# Mutating a minibinder against a Gemella DUF2513 protein

The target was a DUF2513 domain-containing protein from Gemella.

Target sequence: MKLNFDLIRELLLECESKSNDSKLSQSEIDVFIRNNDYSLEEVAYHIQRLLEAGFVKGKVEILNGLIVIYRISCITWDGHHFLDTIRSEKVWDTAKKVSKELGIRSLSAFFQIATTTASQMITNYL

Starting binder: GIYAESKEDEDNLVFVIVDEDKGERYVINLRKQEDGSYILTYRNERSVRPEYRVLTDEELEKLIELAESGDLEELIEFAEELVEQ

The predicted pose of the binder on its target:
């Protein structure tokens, strides 16, 4: 499954909307899936990528090859830095474009691009 | 045949039901919410999205009874009925 950066950003914003640094329960994830027309497989895959990147704490559990438990317990320090960087639509759109052109497939590399993009925008003000 | 695997943590009681004769697998999760009520989450393996529904005490009791008795076909049918309402 290919990494969907829009879904990553949407998940982090959803967590933030519930409370700052707060959890996104399985019930809340089920509502998110329905409201945004995603599949459980897509969302669980992206939660796993957020876990691997160290941007959230939580779990995804599999029993008999099926996703059975999924939650986000909090956004980590690194996750908050990532979210703050990509909150700007200008940074977001540029980072996605550059990442696509460079074939970037990881959140860590995407974050480096987003950070560089934000820095370049600051430099242009100077 | 038909059999179940279960998993439980603080807030979740999960059943994965395998119907070998139909070649289908099902997930039923009875999840306790902060207010003490329970939500049923249901899907078969082909579903792209889980169905969910807040349970009454009677509905929860019946689901638990069916699971404990091993009436797995009835458990699936009742869970399906509840989420279709």

All structures and binding outcomes were computed from models of the complex, and none was measured.

1. Q33E+V48K was examined first, and it enhanced predicted binding. On binder strand 3, Q33 had only grazed target S27, whereas E33 hydrogen-bonded to it, as suits a carboxylate facing a hydroxyl. In a loop, K48 kept valine's packing against target S39 and its backbone bond to target L40. The new bond may have helped, though neither mutation was tested alone. This variant became the parent.

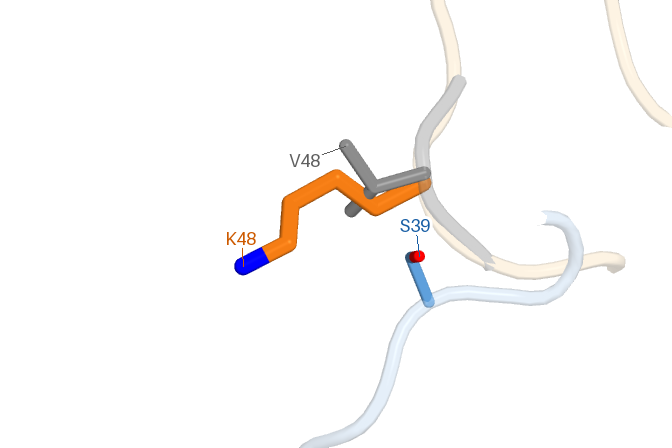
V48K beside target S39, with the old side chain in gray, the new one in orange and the target in blue. Here and below, any dashes link polar atoms that lie close in one sampled model; the text counts only contacts that most of the models share.

2. Versus the parent, T41S+E45N was predicted to bind about equally well. Before and after, binder position 41 only skimmed target D30, as position 45 did target L66. The loss of some other contacts, including binder E34's salt bridge to target K23, had no evident cost. The parent was kept.

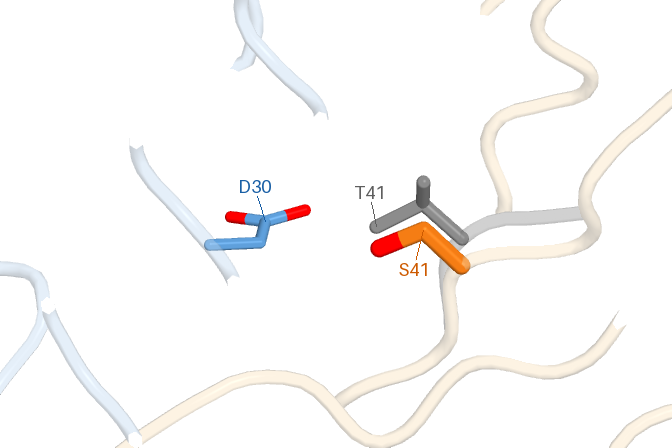
T41S near target D30.

3. V18L+R25H+Y52H fell far short of the parent in the predictions. On strand 3, R25 had hydrogen-bonded to both the backbone and side chain of target N64; the shorter histidine kept only the packing against target L66. L18 made no lasting contact, and H52 traded packing on target D30 for a hydrogen bond to target R34. A looser hold on target N64 probably contributed, and the variant was dropped.

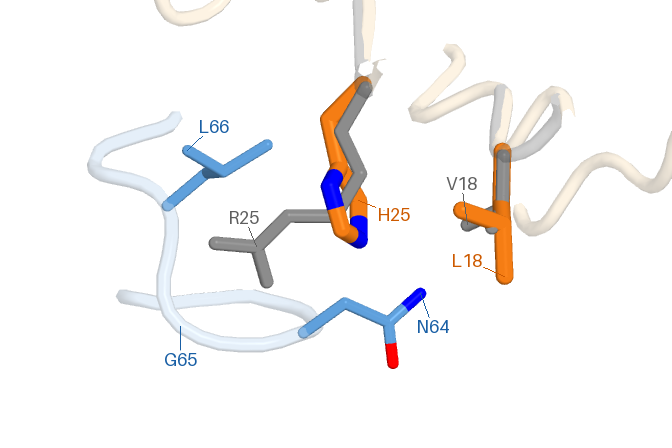
R25H and V18L with target N64, G65 and L66.

4. What K7L+N29I produced was essentially unaltered predicted binding. On strand 1, leucine still lay against target I69 but lost lysine's salt bridge to target E61. I29 packed against target V68, which asparagine had hardly reached. The hydrophobic gain may have offset the lost charge pair, and the parent stayed.

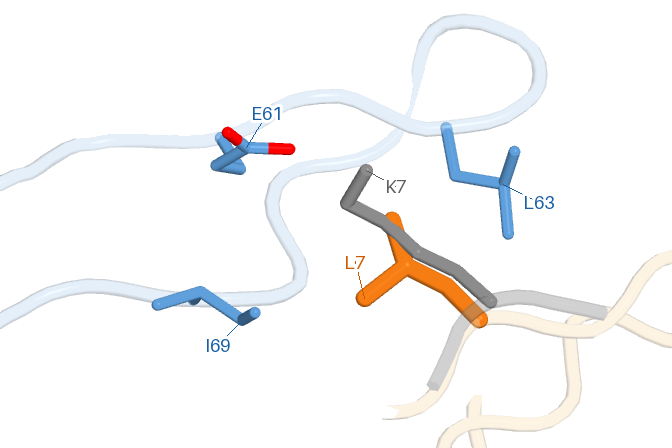
K7L with target E61, L63 and I69.

5. When R43L+K48T+E51D was introduced, the modelled complex was weaker. On strand 4, R43 had packed against target L40 and hydrogen-bonded to the backbone of target I67; leucine, with no side-chain donor, merely brushed L40. T48 stopped packing against target S39, and the shorter D51 lost the salt bridge to target R34. Any of these losses could have mattered, and the variant was discarded.

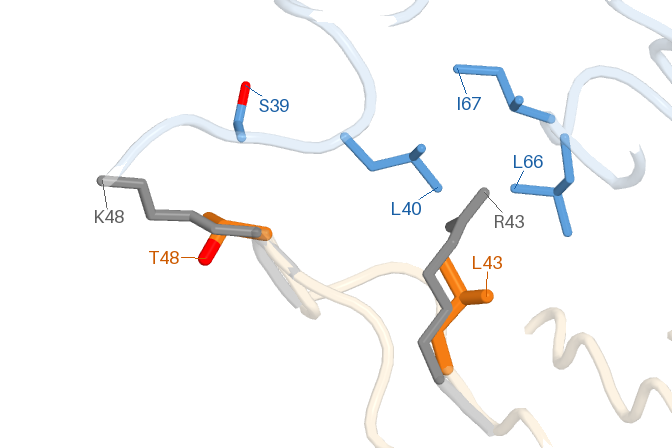
K48T and R43L with target S39, L40, L66 and I67.

6. E5A+R43L+R49H greatly diminished predicted binding. On strand 1, alanine gave up E5's packing against target L63 and N64 and its hydrogen bond to the latter. H49 stayed against target I33 but lost the salt bridge to target D37 and the bond to target Y38's backbone. With R43's contacts also gone, several polar anchors vanished together. The parent was retained.

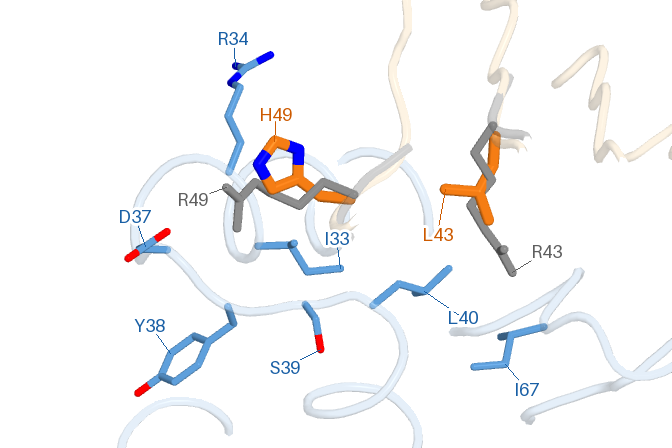
R49H and R43L with target I33, D37, Y38, L40 and I67.

7. Against the parent, V16T+E45S+K48A was predicted to bind worse and was set aside. On strand 2, T16 kept valine's packing against target L63 and N64, reached target L66 and hydrogen-bonded to N64. S45 and A48 preserved their predecessors' contacts. However, binder R25 lost its bond to the side chain of target N64, so threonine may have displaced a better partner.

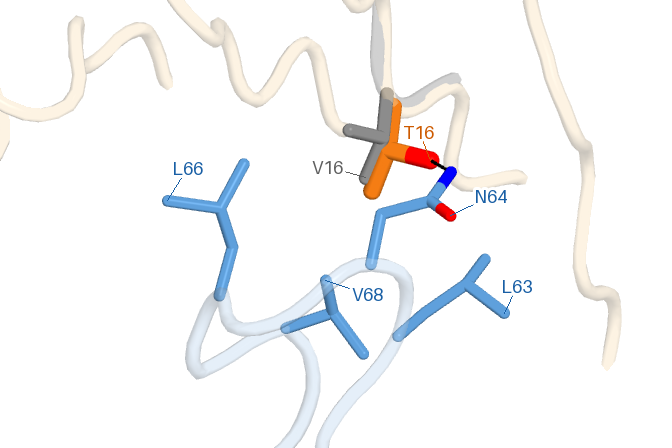
V16T among target L63, N64, L66 and V68.

8. E5F+R43V underperformed the parent by a wide computed margin and was dropped. F5 packed against target L63 and N64 but could not replace glutamate's hydrogen bond. V43 scarcely reached target L40 and lost the bond to target I67. Binder P50 gained packing against target D30 and I33, apparently too little to compensate.

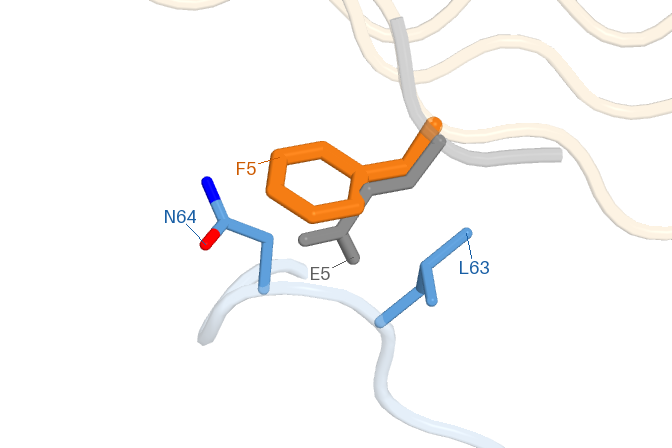
E5F beside target L63 and N64.

9. R43F+P50V produced much weaker predicted binding. F43 lost hold of target L40 and I67, while V50 kept proline's contact with target L40 and added target D30. Binder K48 lost its contacts with target S39 and L40, suggesting that the loop shifted without its rigid proline. The parent stood.

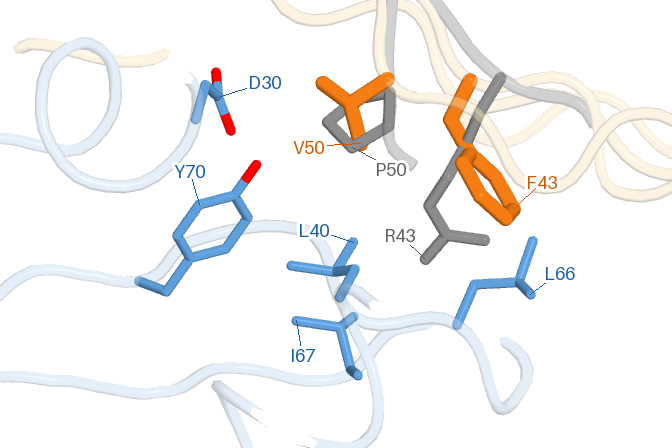
P50V and R43F with target D30, L40, L66 and I67.

10. With V16M+K48S, the modelled complex was far weaker. The longer M16 exchanged target L63 for target L66, and target N64 lost both its side-chain bond to binder R25 and its packing with binder E5. Because S48 retained lysine's contacts, crowding at position 16 seemed the likelier cause. Neither mutation was kept.

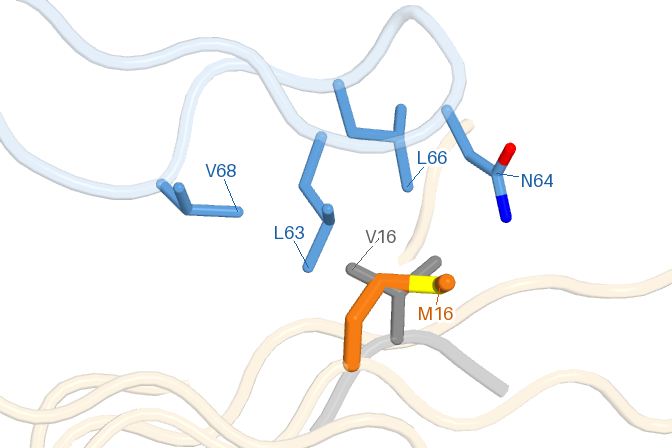
V16M among target L63, N64, L66 and V68.

11. E33K+R43I+Y52F sharply diminished predicted binding and was discarded. K33 lost the hydrogen bond to target S27, and I43 packed against target L40 without bonding to target I67. F52 extended its packing from target D30 to target V31 and R34, which apparently could not make up for the missing polar contacts.

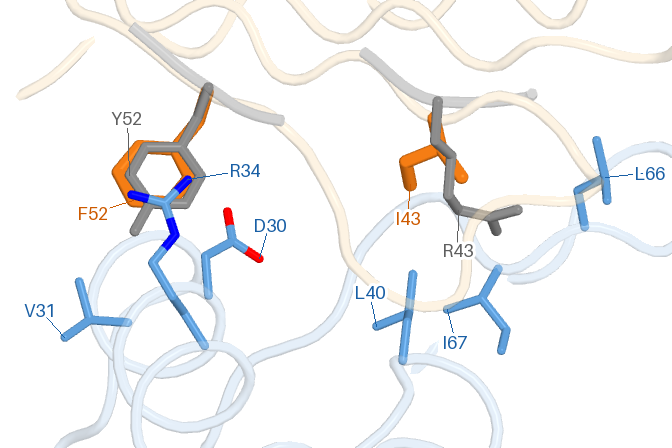
Y52F and R43I with target D30, V31, R34, L40 and I67.

12. Versus the parent, S6T+T41S+N44T was predicted to bind better. Direct contacts did not explain this: position 6 still grazed target L63, position 41 grazed target D30, and position 44 had no stable partner. Elsewhere, binder R31 and K48 gained salt bridges to target D30 and D37, respectively, and binder E45 packed against target L66. Threonine favors strands, so T6 and T44 may have steadied the sheet. This variant became the parent.

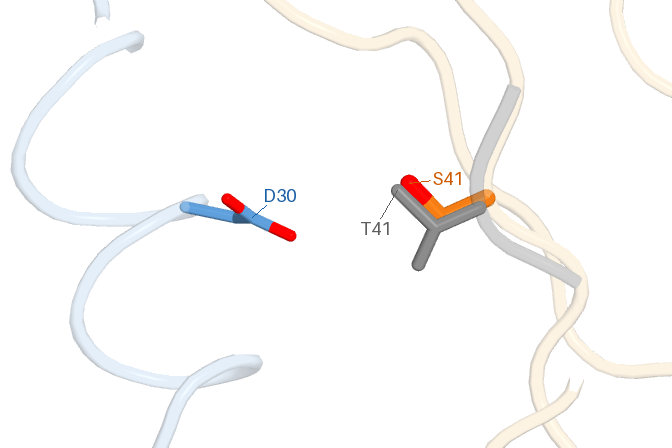
T41S beside target D30.

13. E5L+N29L+R43F fared far worse than the new parent in the predictions and was dropped. L5 and F43 preserved packing but lost the hydrogen bonds to target N64 and I67, respectively. L29, like asparagine, only skimmed target Q26 and V68. Hydrophobic contact again seemed a poor substitute for hydrogen bonding.

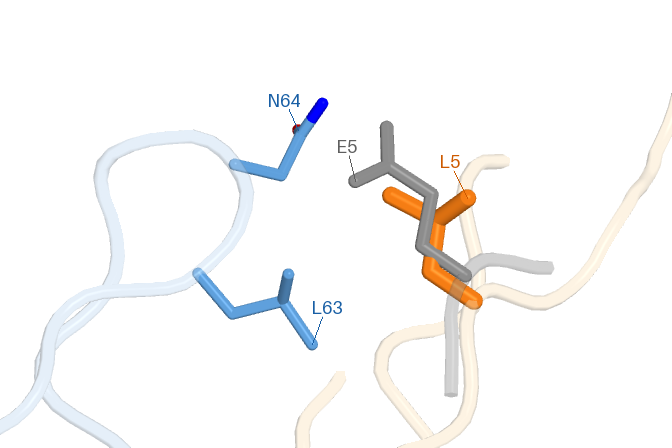
E5L beside target L63 and N64.

14. What N12T+E24M yielded was about the same predicted binding. T12 lay against target I69 as asparagine had, and position 24 made no lasting contact either way. New salt bridges from binder D9 to target K59 and from binder E10 to target R71 brought no net benefit, so the parent stayed.

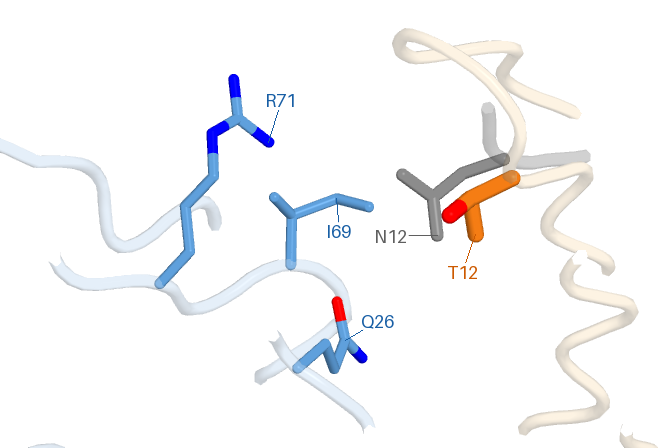
N12T with target Q26, I69 and R71.

15. When R31N+E51D was introduced, the predicted strength of the complex was little different. N31 kept contact with target Q26 but lost arginine's bonds to target S27 and D30, perhaps offset by a new bond from binder N29 to target V68's backbone. This time D51 preserved the salt bridge to target R34. The parent was kept.

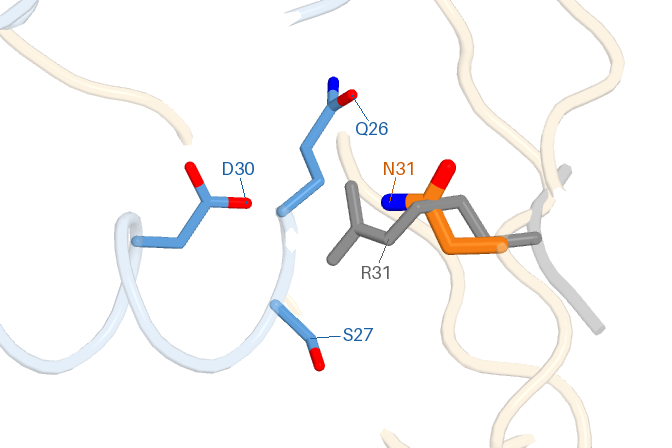
R31N with target Q26, S27 and D30.

16. V16F+Y52T diminished predicted binding and was set aside. The bulky F16 added contact with target L66, while T52 packed against target D30 as tyrosine had. As with the other replacements of V16, binder R25 lost its side-chain bond to target N64, suggesting a shared disturbance there.

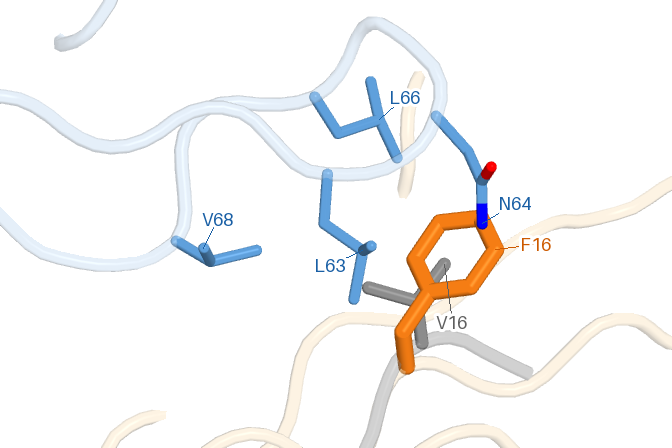
V16F among target L63, N64, L66 and V68.

17. Compared with the parent, V27W+P50H was predicted to bind far worse. W27 kept valine's contact with target L66, but H50 lost a backbone bond to target R34 and most of the contact with target L40. Binder R43, though unchanged, let go of target L40 and I67, possibly displaced by the larger rings. The parent was retained.

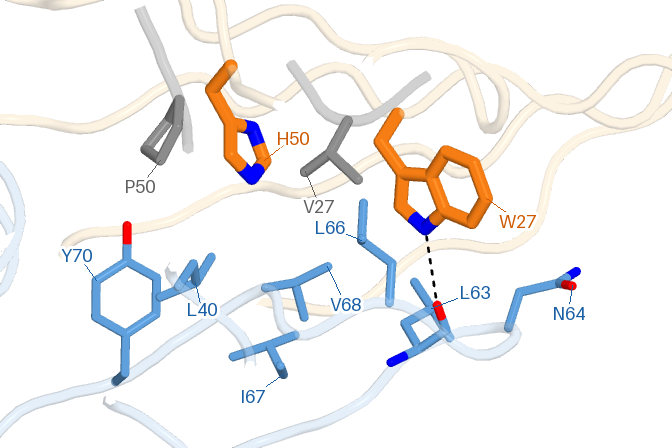
V27W and P50H with target L40, L66, I67 and V68.

The best design was variant 12, which carried S6T+Q33E+T41S+N44T+V48K. It was predicted to bind better than the start, with a confidently modelled interface.

Final binder: GIYAETKEDEDNLVFVIVDEDKGERYVINLRKEEDGSYILSYRTERSKRPEYRVLTDEELEKLIELAESGDLEELIEFAEELVEQ

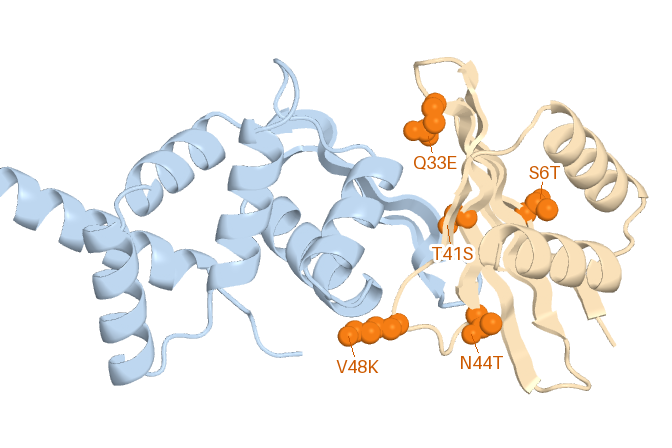
The final complex, with the target in pale blue, the binder in pale orange and the side chains that differ from the start as orange spheres.

The predictions favored arginine at binder position 43, where it could both pack against target L40 and donate a hydrogen bond to target I67's backbone. Every variant with a hydrophobic residue there did worse, although mutations always came in groups and individual roles remained inferences. Around target L63, N64 and L66, the models favored hydrogen bonds from binder E5 and R25, alongside compact, nonpolar V16 and V27.

Along target I33 to L40, the favored binder loop had a long, basic R49 and a rigid P50. The best design also paired binder K48 with target D37, an acid at binder position 51 with target R34, and binder E33 with target S27. Binder positions 7, 12, 24 and 31 tolerated the changes tried, and conservative strand mutations accompanied a gain. The predictions argued against bulky residues at binder positions 16, 27 and 50, and against trading the hydrogen bonds to target N64 and I67 for extra hydrophobic packing.